Target, the thiosulfate sulfurtransferase GlpE from Peptostreptococcaceae: MLIMNVNILNSRKISEMVKNNEFKLIIDLREEELYLVGHLPEAVNIPTGEINDNLEHIRSITNEGILLYCANGNQSVTVGKVLLLDGFNNIYSLANGIKNYKYELYK

Starting binder, a nanobody (VHH) of 117 residues: QLQLVESGGGLVQAGGSMRLSCAASGSVIPAYDGWHRQAPGKQRELVAAILGRTKHEDDSVKGRFTISRDNTKNTVYLQMNSLKVEDTAVYYCARPDWGSSPSPEYWGQGTQVTVSS

The two are predicted to dock like this:
């Protein structure tokens, strides 16, 4: 059995990958009110509790190349593991969450 | 209650173009929108989808159909070019209601697209 892990990357590497359009989808797992205050470029908002009901919508867009992030980095790793078990690949998480993201945010 | 209304369908000759619209009542932030079609005697199939700014078009229509969204009009579009007779179908837009738990999927009534040879 192939064991796959979420790719946990720091703020600098994530920002480089965002600038280079290396993610097919960027998901902000926080509640909508936090997303509206500021989010990573190109991110869509799918709160953690809504992920399972929307797996097939996500899969219809892509099954790989997905960056997940939350406030502090814990929920994004957990959700990333769920995606890997459900057949997704190349899943990334922002280490320490958006609280420690030191680059431009969009509104 | 969320309502989706498709428009823009009709009769078109093969090789032609047509743009479908799906107007929605309510918020679209964040929004997944899907265009589906059902040809006579066939199962409904996903044709194109958009989530945020990321788009997907089914292989059967890639290069010919393009999904897009205008958030100021709360409307999603399907631009169909180089139409073929096999594209003849009823086209539906669909959207989940992410603000509800569980998240029901809402569907429009459909718009007929007929491609003549």
């Amino acid at each position: 059995m192939l064991i796959m892990n979420v790719n946990i990357l720091n703020s600098r590497k994530i920002s480089e990958m965002v600038k280079n359009n290396e993610f097919k989808l960027i998901i902000d797992l926080r509640e909508e009110e936090l997303y509206l205050v500021g989010h990573l470029p190109e991110a869509v908002n799918i709160p953690t509790g809504e992920i399972n009901d929307n797996l097939e919508h996500i899969r219809s867009i892509t099954n790989e190349g997905i960056l997940l992030y939350c406030a502090n980095g814990n929920q994004s790793v957990t959700v990333g593991k769920v995606l890997l078990l459900d057949g997704f690949n190349n899943i990334y998480s922002l280490a320490n969450g958006i609280k420690n993201y030191k680059y431009e945010l969009y509104k | 209650q969320l309502q989706l209304v498709e428009s823009g369908g009709g009769l078109v000759q093969a090789g032609g173009s047509m743009r479908l619209s799906c107007a929605a009542s309510g918020s679209v932030i964040p929004a997944y929108d899907g265009w589906h079609r059902q040809a006579p005697g066939k199962q409904r199939e996903l044709v194109a989808a958009i989530l945020g700014r990321t788009k997907h078009e089914d292989d059967s229509v890639k290069g010919r159909f393009t999904i897009s969204r205008d958030n100021t009009k709360n409307t999603v579009y399907l631009q169909m070019n180089s139409l073929k007779v096999e594209d003849t179908a009823v086209y539906y837009c669909a959207r989940p209601d992410w603000g509800s738990s569980p998240s029901p999927e809402y569907w429009g009534q459909g718009t007929q697209v007929t491609v003549s040879s």

The site on GlpE combined helix residues (Glu32, Tyr35, Leu36, Glu50, Asn54, His57, Ser60, Ile61), strand residues (Leu25, Val44, Asn45, Ile46) and loop residues (Lys24, Glu42, Pro47). The starting nanobody met this mixed polar and hydrophobic surface with all three of its binding loops, CDR1 to CDR3. Numbering here is sequential along each chain and follows no antibody scheme.

All structures and binding outcomes were computed, and none was measured. Each variant was made by substitution in the running best, initially the starting nanobody, and compared with it.

## Variant 1: Y32T+T54Q+E105S

The Y32T+T54Q+E105S mutant looked like a step backward in the predictions. Binder Tyr32 had rested against target His57 and hydrogen-bonded to target Ser60. Binder Thr54 had bonded to the target's Lys24 backbone and touched its Ile61, while binder Glu105 had bonded to target His57. The variant could not be placed reliably, and no single substitution could be blamed.

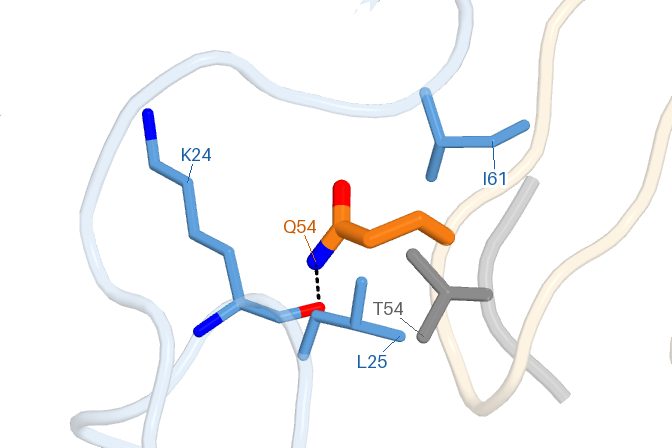
T54Q near target Lys24, Leu25 and Ile61, with the old side chain gray, the new one orange and target residues blue. These views use one predicted model apiece and draw its polar contacts as dashes; the text counts only contacts that most of the models share.

## Variant 2: P96V

Introducing P96V was predicted to raise binding greatly, and this became the running best. In CDR3, valine lay against target His57 just as proline had. Elsewhere, binder Ser103 gained a hydrogen bond to target Glu50, and binder His56 lost contact with target Ile61. Proline restricts the backbone, so replacing it may have let the loop settle more favorably.

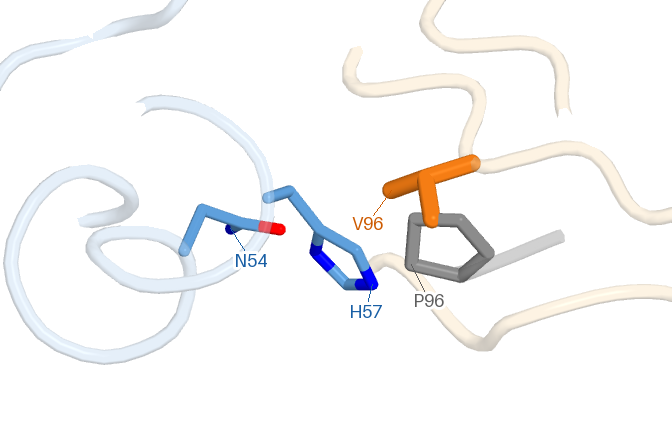
P96V with target Asn54 and His57.

## Variant 3: G52Y

With G52Y, affinity was expected to decrease sharply. Binder Gly52 in CDR2 had only grazed target Val44, and the tyrosine variant gave no trustworthy pose. The loop may have lacked room for a ring, or needed a backbone shape that glycine adopts easily.

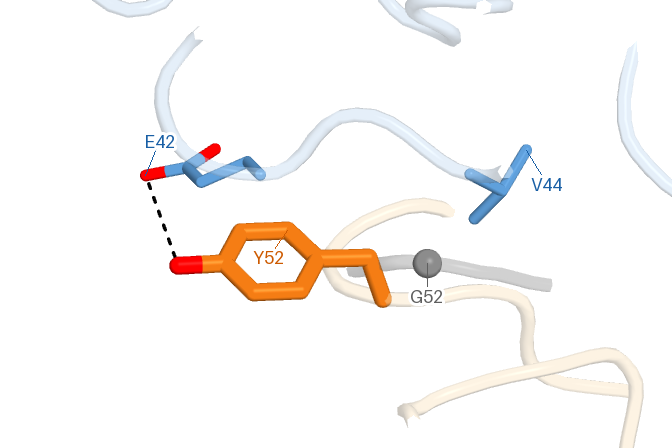
G52Y with target Glu42 and Val44.

## Variant 4: R53L+W98K+S101K

Calculations indicated that R53L+W98K+S101K strongly disfavored complex formation. Binder Arg53 had formed a salt bridge with target Glu42. Binder Trp98 had covered target Ile46, Glu50 and Asn54, hydrogen-bonding to the last, while binder Ser101 had brushed target Glu50. No dependable pose emerged. Losing the salt bridge or the aromatic surface could have mattered, but the effects were not separated.

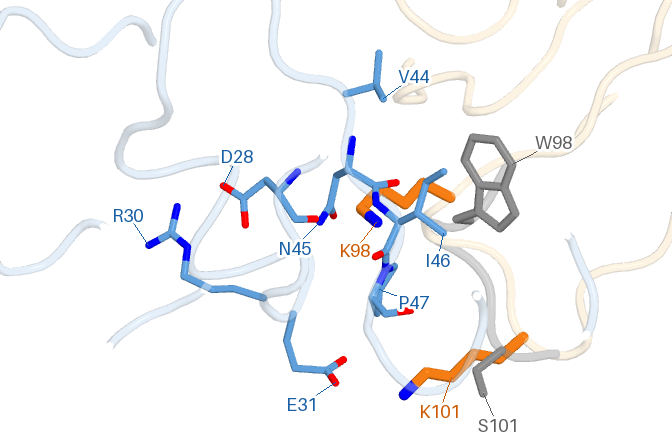
W98K and S101K laid onto the earlier pose, with target Asp28, Arg30, Glu31 and Val44 through Pro47.

## Variant 5: T54L

In the model, the T54L variant seemed to bind far less strongly than the running best. This CDR2 position gave up its hydrogen bond to the target's Lys24 backbone and its contact with target Ile61, meeting target Leu25 instead. Leucine's greater bulk may have fitted poorly here, so the missing hydroxyl was not necessarily the cause.

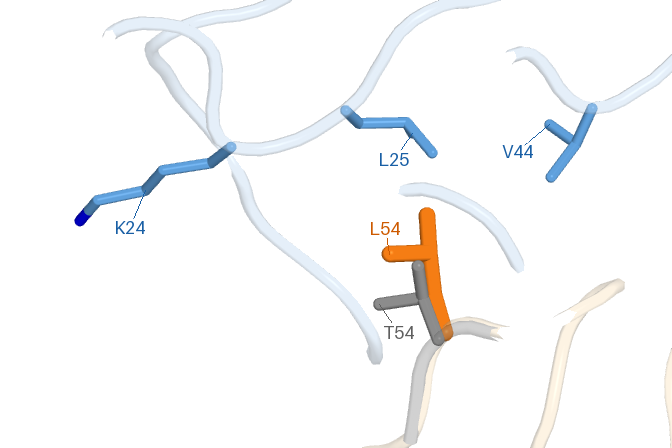
T54L with target Lys24, Leu25 and Val44, the old binder laid onto the new pose.

## Variant 6: G99S

The G99S mutant looked like an improvement in predicted binding and was carried forward alongside P96V. Both glycine and serine at this CDR3 position made only marginal contact with target Glu32, so the contacts did not explain the gain.

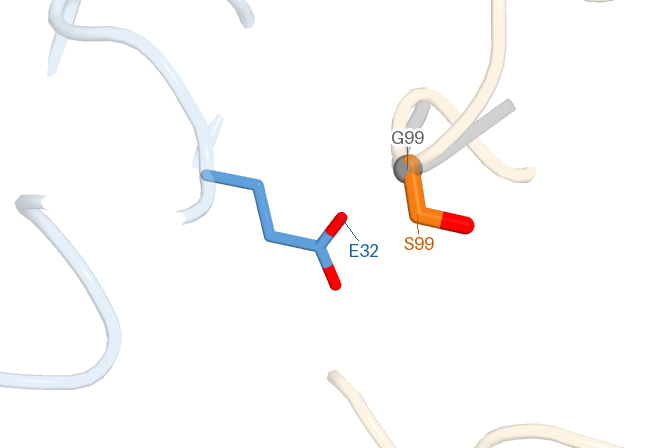
G99S with target Glu32.

## Variant 7: S103T

Introducing S103T lowered computed binding substantially. Binder Ser103 had hydrogen-bonded to target Glu50, whereas threonine held no consistent contact. The nanobody shifted, and its Trp98 lost a hydrogen bond to target Asn54. Threonine keeps the hydroxyl but branches next to the backbone, which may have disturbed CDR3.

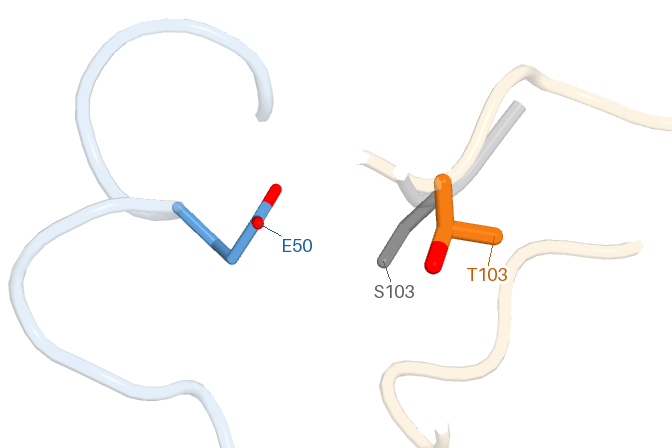
S103T with target Glu50.

## Variant 8: E105D

With E105D, predicted affinity fell steeply. Aspartate kept both the negative charge and the hydrogen bond from CDR3 to target His57, on a side chain one carbon shorter. The contacts left the loss unexplained.

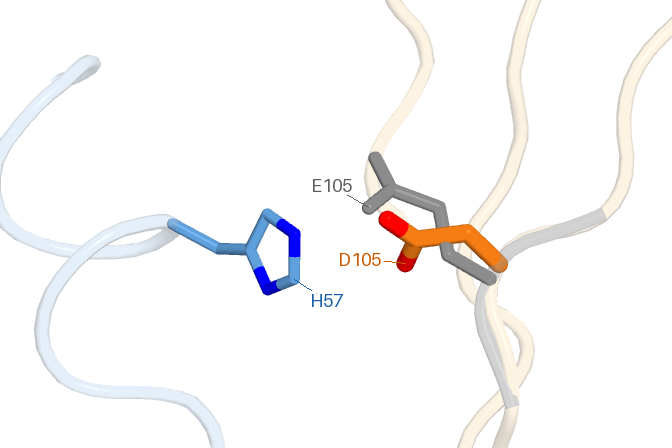
E105D with target His57.

## Variant 9: Y32W

Calculations indicated that Y32W favored complex formation, and it joined the running best. In CDR1, tryptophan preserved tyrosine's packing against target His57 and Ile61 and its hydrogen bond to target Ser60, and added a bond to the His57 backbone. Binder Pro30 gained contact with target Val44 and binder Ser101 bonded to target Glu50, although binder Ile29 drew away from target Glu32 and Leu36. The larger ring plausibly fitted this helix better while still offering a hydrogen-bond donor.

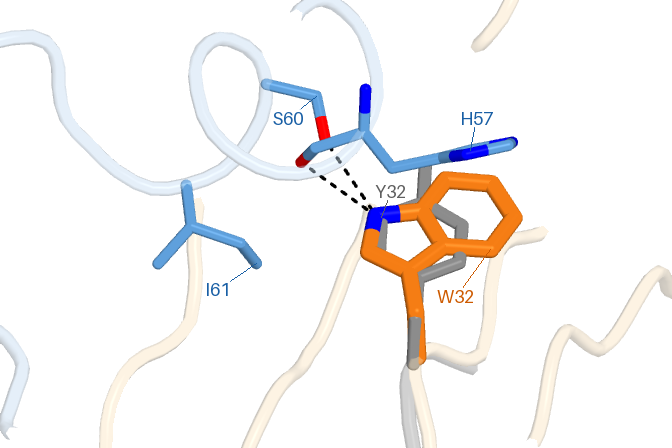
Y32W with target His57, Ser60 and Ile61.

## Variant 10: P30T+R53K+S103R

The P30T+R53K+S103R variant seemed, as modelled, to bind about as strongly as the running best, and was not kept. Binder Thr30 retained proline's contact with target Val44 but traded target Tyr35 for Asn45, bonding to its backbone. Binder Lys53 touched target Glu42 without arginine's salt bridge. Binder Arg103 formed a salt bridge with target Glu50, which serine by then only skimmed. Gains and losses may have cancelled.

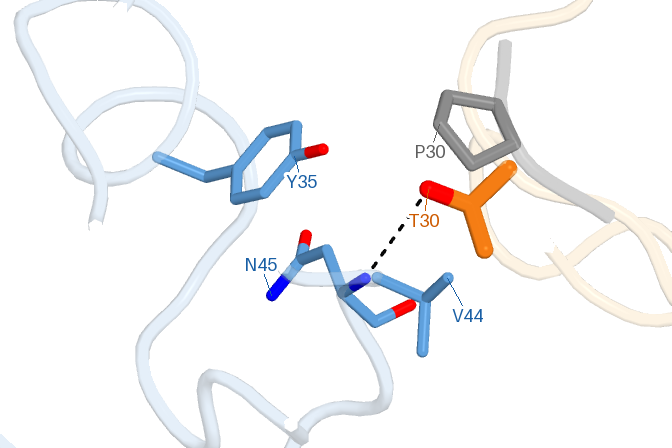
P30T with target Tyr35, Val44 and Asn45.

## Variant 11: W32L+H56Y+W98F

The W32L+H56Y+W98F mutant looked like a long step backward in the predictions, with no reliable placement. Binder Trp32 had engaged target His57, Ser60 and Ile61, and binder His56 had again been touching Ile61. Binder Trp98 had spanned target Ile46, Pro47, Glu50 and Asn54. Shrinking both tryptophans removed surface and hydrogen-bond donors, but the share of each substitution was unknown.

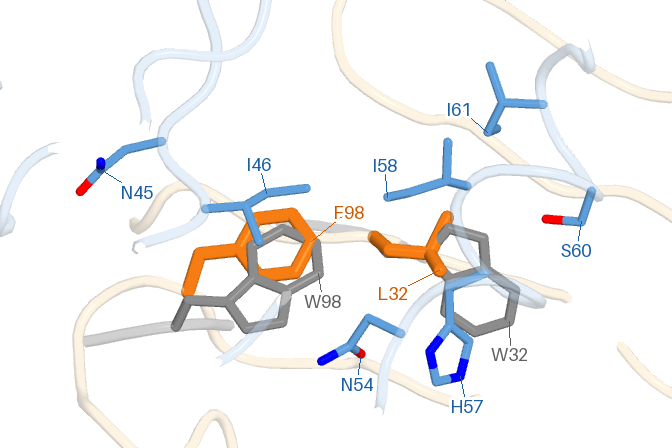
W98F and W32L laid onto the earlier pose, with target Asn45, Ile46, Asn54, His57, Ile58, Ser60 and Ile61.

## Variant 12: I29F

Introducing I29F was predicted to weaken binding greatly. Either side chain scarcely reached target Glu32, but neighboring binder Pro30 lost its contact with target Tyr35. The ring may have displaced part of CDR1, though this small change hardly explained so large a loss.

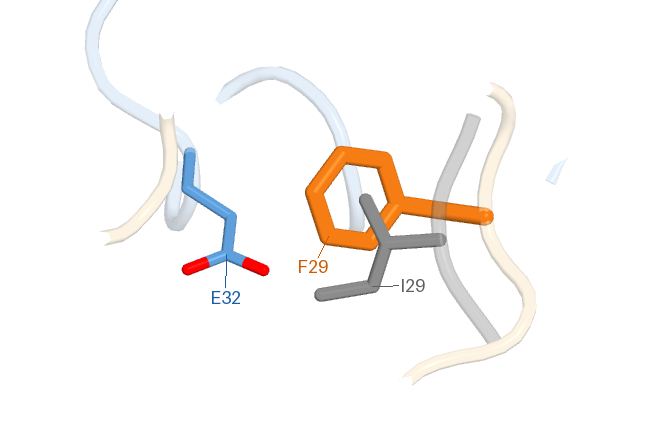
I29F with target Glu32.

## Variant 13: W98S

With W98S, affinity was expected to drop sharply, and the binding geometry became uncertain. Binder Trp98 had lain across target Ile46, Pro47, Glu50 and Asn54, with a hydrogen bond to Asn54. Serine is too small to cover that patch, and this isolated substitution suggested that a large packing surface mattered here.

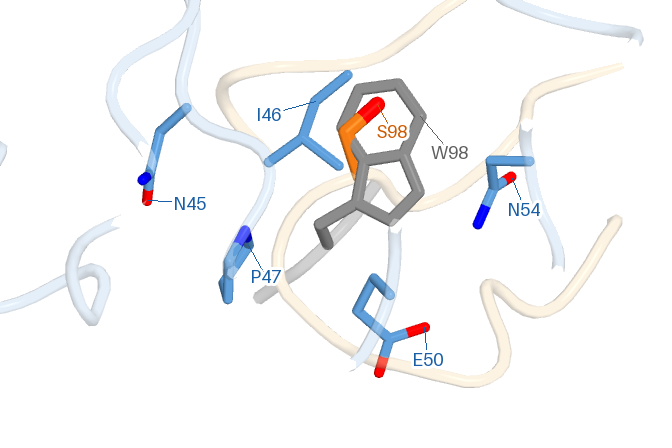
W98S laid onto the earlier pose, with target Asn45, Ile46, Pro47, Glu50 and Asn54.

## Variant 14: P30N+T54A+W98F

Calculations indicated that P30N+T54A+W98F favored complex formation, and all three substitutions were carried forward. Where binder Pro30 had touched target Tyr35 and Val44, asparagine lay against target Tyr35 and Asn45, hydrogen-bonding to the former and to the latter's backbone. Binder Ala54 lost the bond to target Lys24 and made only faint contacts. Binder Phe98 still met target Ile46 and Asn54, without tryptophan's hydrogen bond.

Elsewhere, binder Ser99 gained a bond to target Glu32 and the binder's Ser103 backbone bonded to target Glu50, while binder Glu105 lost its bond to target His57. No substitution could be credited alone, but the hydrogen bonds from binder positions 54, 98 and 105 appeared dispensable in this setting.

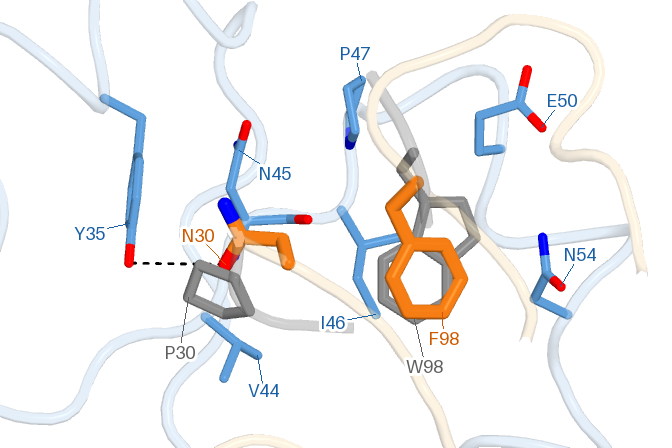
W98F and P30N with target Tyr35, Val44 through Pro47, Glu50 and Asn54.

## Variant 15: W32L+A49L+S99N

In the model, the W32L+A49L+S99N variant seemed to bind much less strongly than the running best. Binder Leu32 still touched target His57 and Ile61 but lost the hydrogen bonds to target Ser60 and the His57 backbone. Binder Leu49 pressed against target Ser60, which alanine had hardly reached, and binder Asn99 lost serine's bond to target Glu32. Binder Ser103 lost its backbone bond to target Glu50 and gained a bond to target Asn54. The lost polar contacts may together have outweighed the additions.

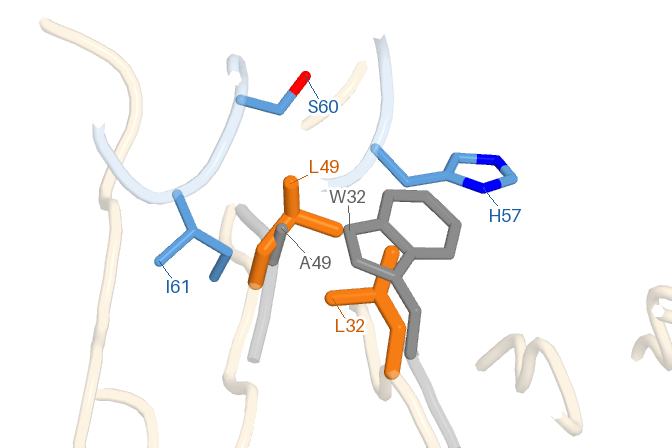
W32L and A49L with target His57, Ser60 and Ile61.

## Variant 16: I50D+F98V+E105K

The I50D+F98V+E105K mutant looked like a major setback in predicted binding and yielded no credible pose. Binder Phe98 had rested on target Ile46 and Asn54, while binder Ile50 and Glu105 had lightly touched target Ile61 and His57, respectively. Removing the ring, adding a charge to CDR2 or reversing one in CDR3 could each have contributed.

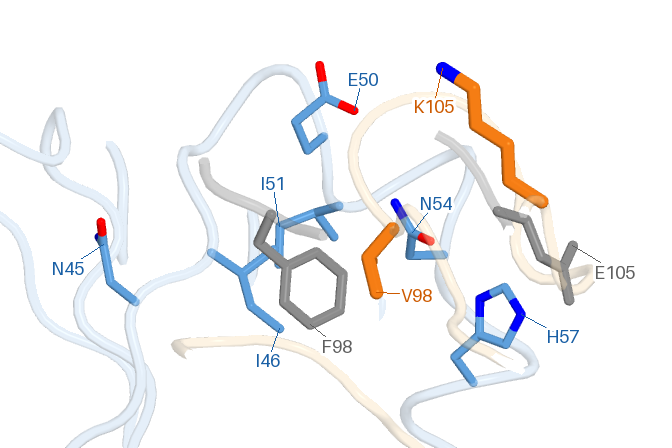
F98V and E105K laid onto the earlier pose, with target Asn45, Ile46, Glu50, Ile51, Asn54 and His57.

## The final design and what the predictions favored

The overall best was variant 14, carrying P30N+Y32W+T54A+P96V+W98F+G99S relative to the start. It was predicted to bind far better than the starting nanobody, through a confidently modelled interface.

Final sequence: QLQLVESGGGLVQAGGSMRLSCAASGSVINAWDGWHRQAPGKQRELVAAILGRAKHEDDSVKGRFTISRDNTKNTVYLQMNSLKVEDTAVYYCARVDFSSSPSPEYWGQGTQVTVSS

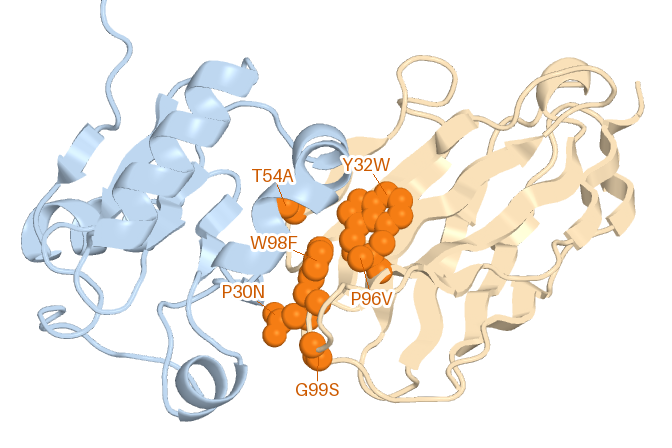
The final complex, with the target pale blue, the binder pale orange and side chains that differ from the start as orange spheres.

The predictions favored aromatic anchors on the binder: tryptophan at 32, packing and hydrogen-bonding along the target helix bearing His57, Ser60 and Ile61, and phenylalanine or tryptophan at 98, over target Ile46 and Asn54. Valine was strongly preferred to proline at binder position 96, beside target His57. Binder Leu51, never varied, covered the target's hydrophobic Leu25, Val44 and Ile61.

Around these, the favored design matched polar groups. Binder Asn30 met target Tyr35 and Asn45, binder Arg53 paired with target Glu42, binder Ser99 bonded to target Glu32, and binder Ser101 and Ser103 bonded to target Glu50.

The predictions argued against bulkier side chains at binder positions 29, 52 and 54, and against losing the ring at 98. Nonaromatic residues at binder position 32 also fared poorly, though only combinations were tested. Even the conservative S103T and E105D were strongly disfavored, so chemical similarity alone did not make a CDR3 substitution safe.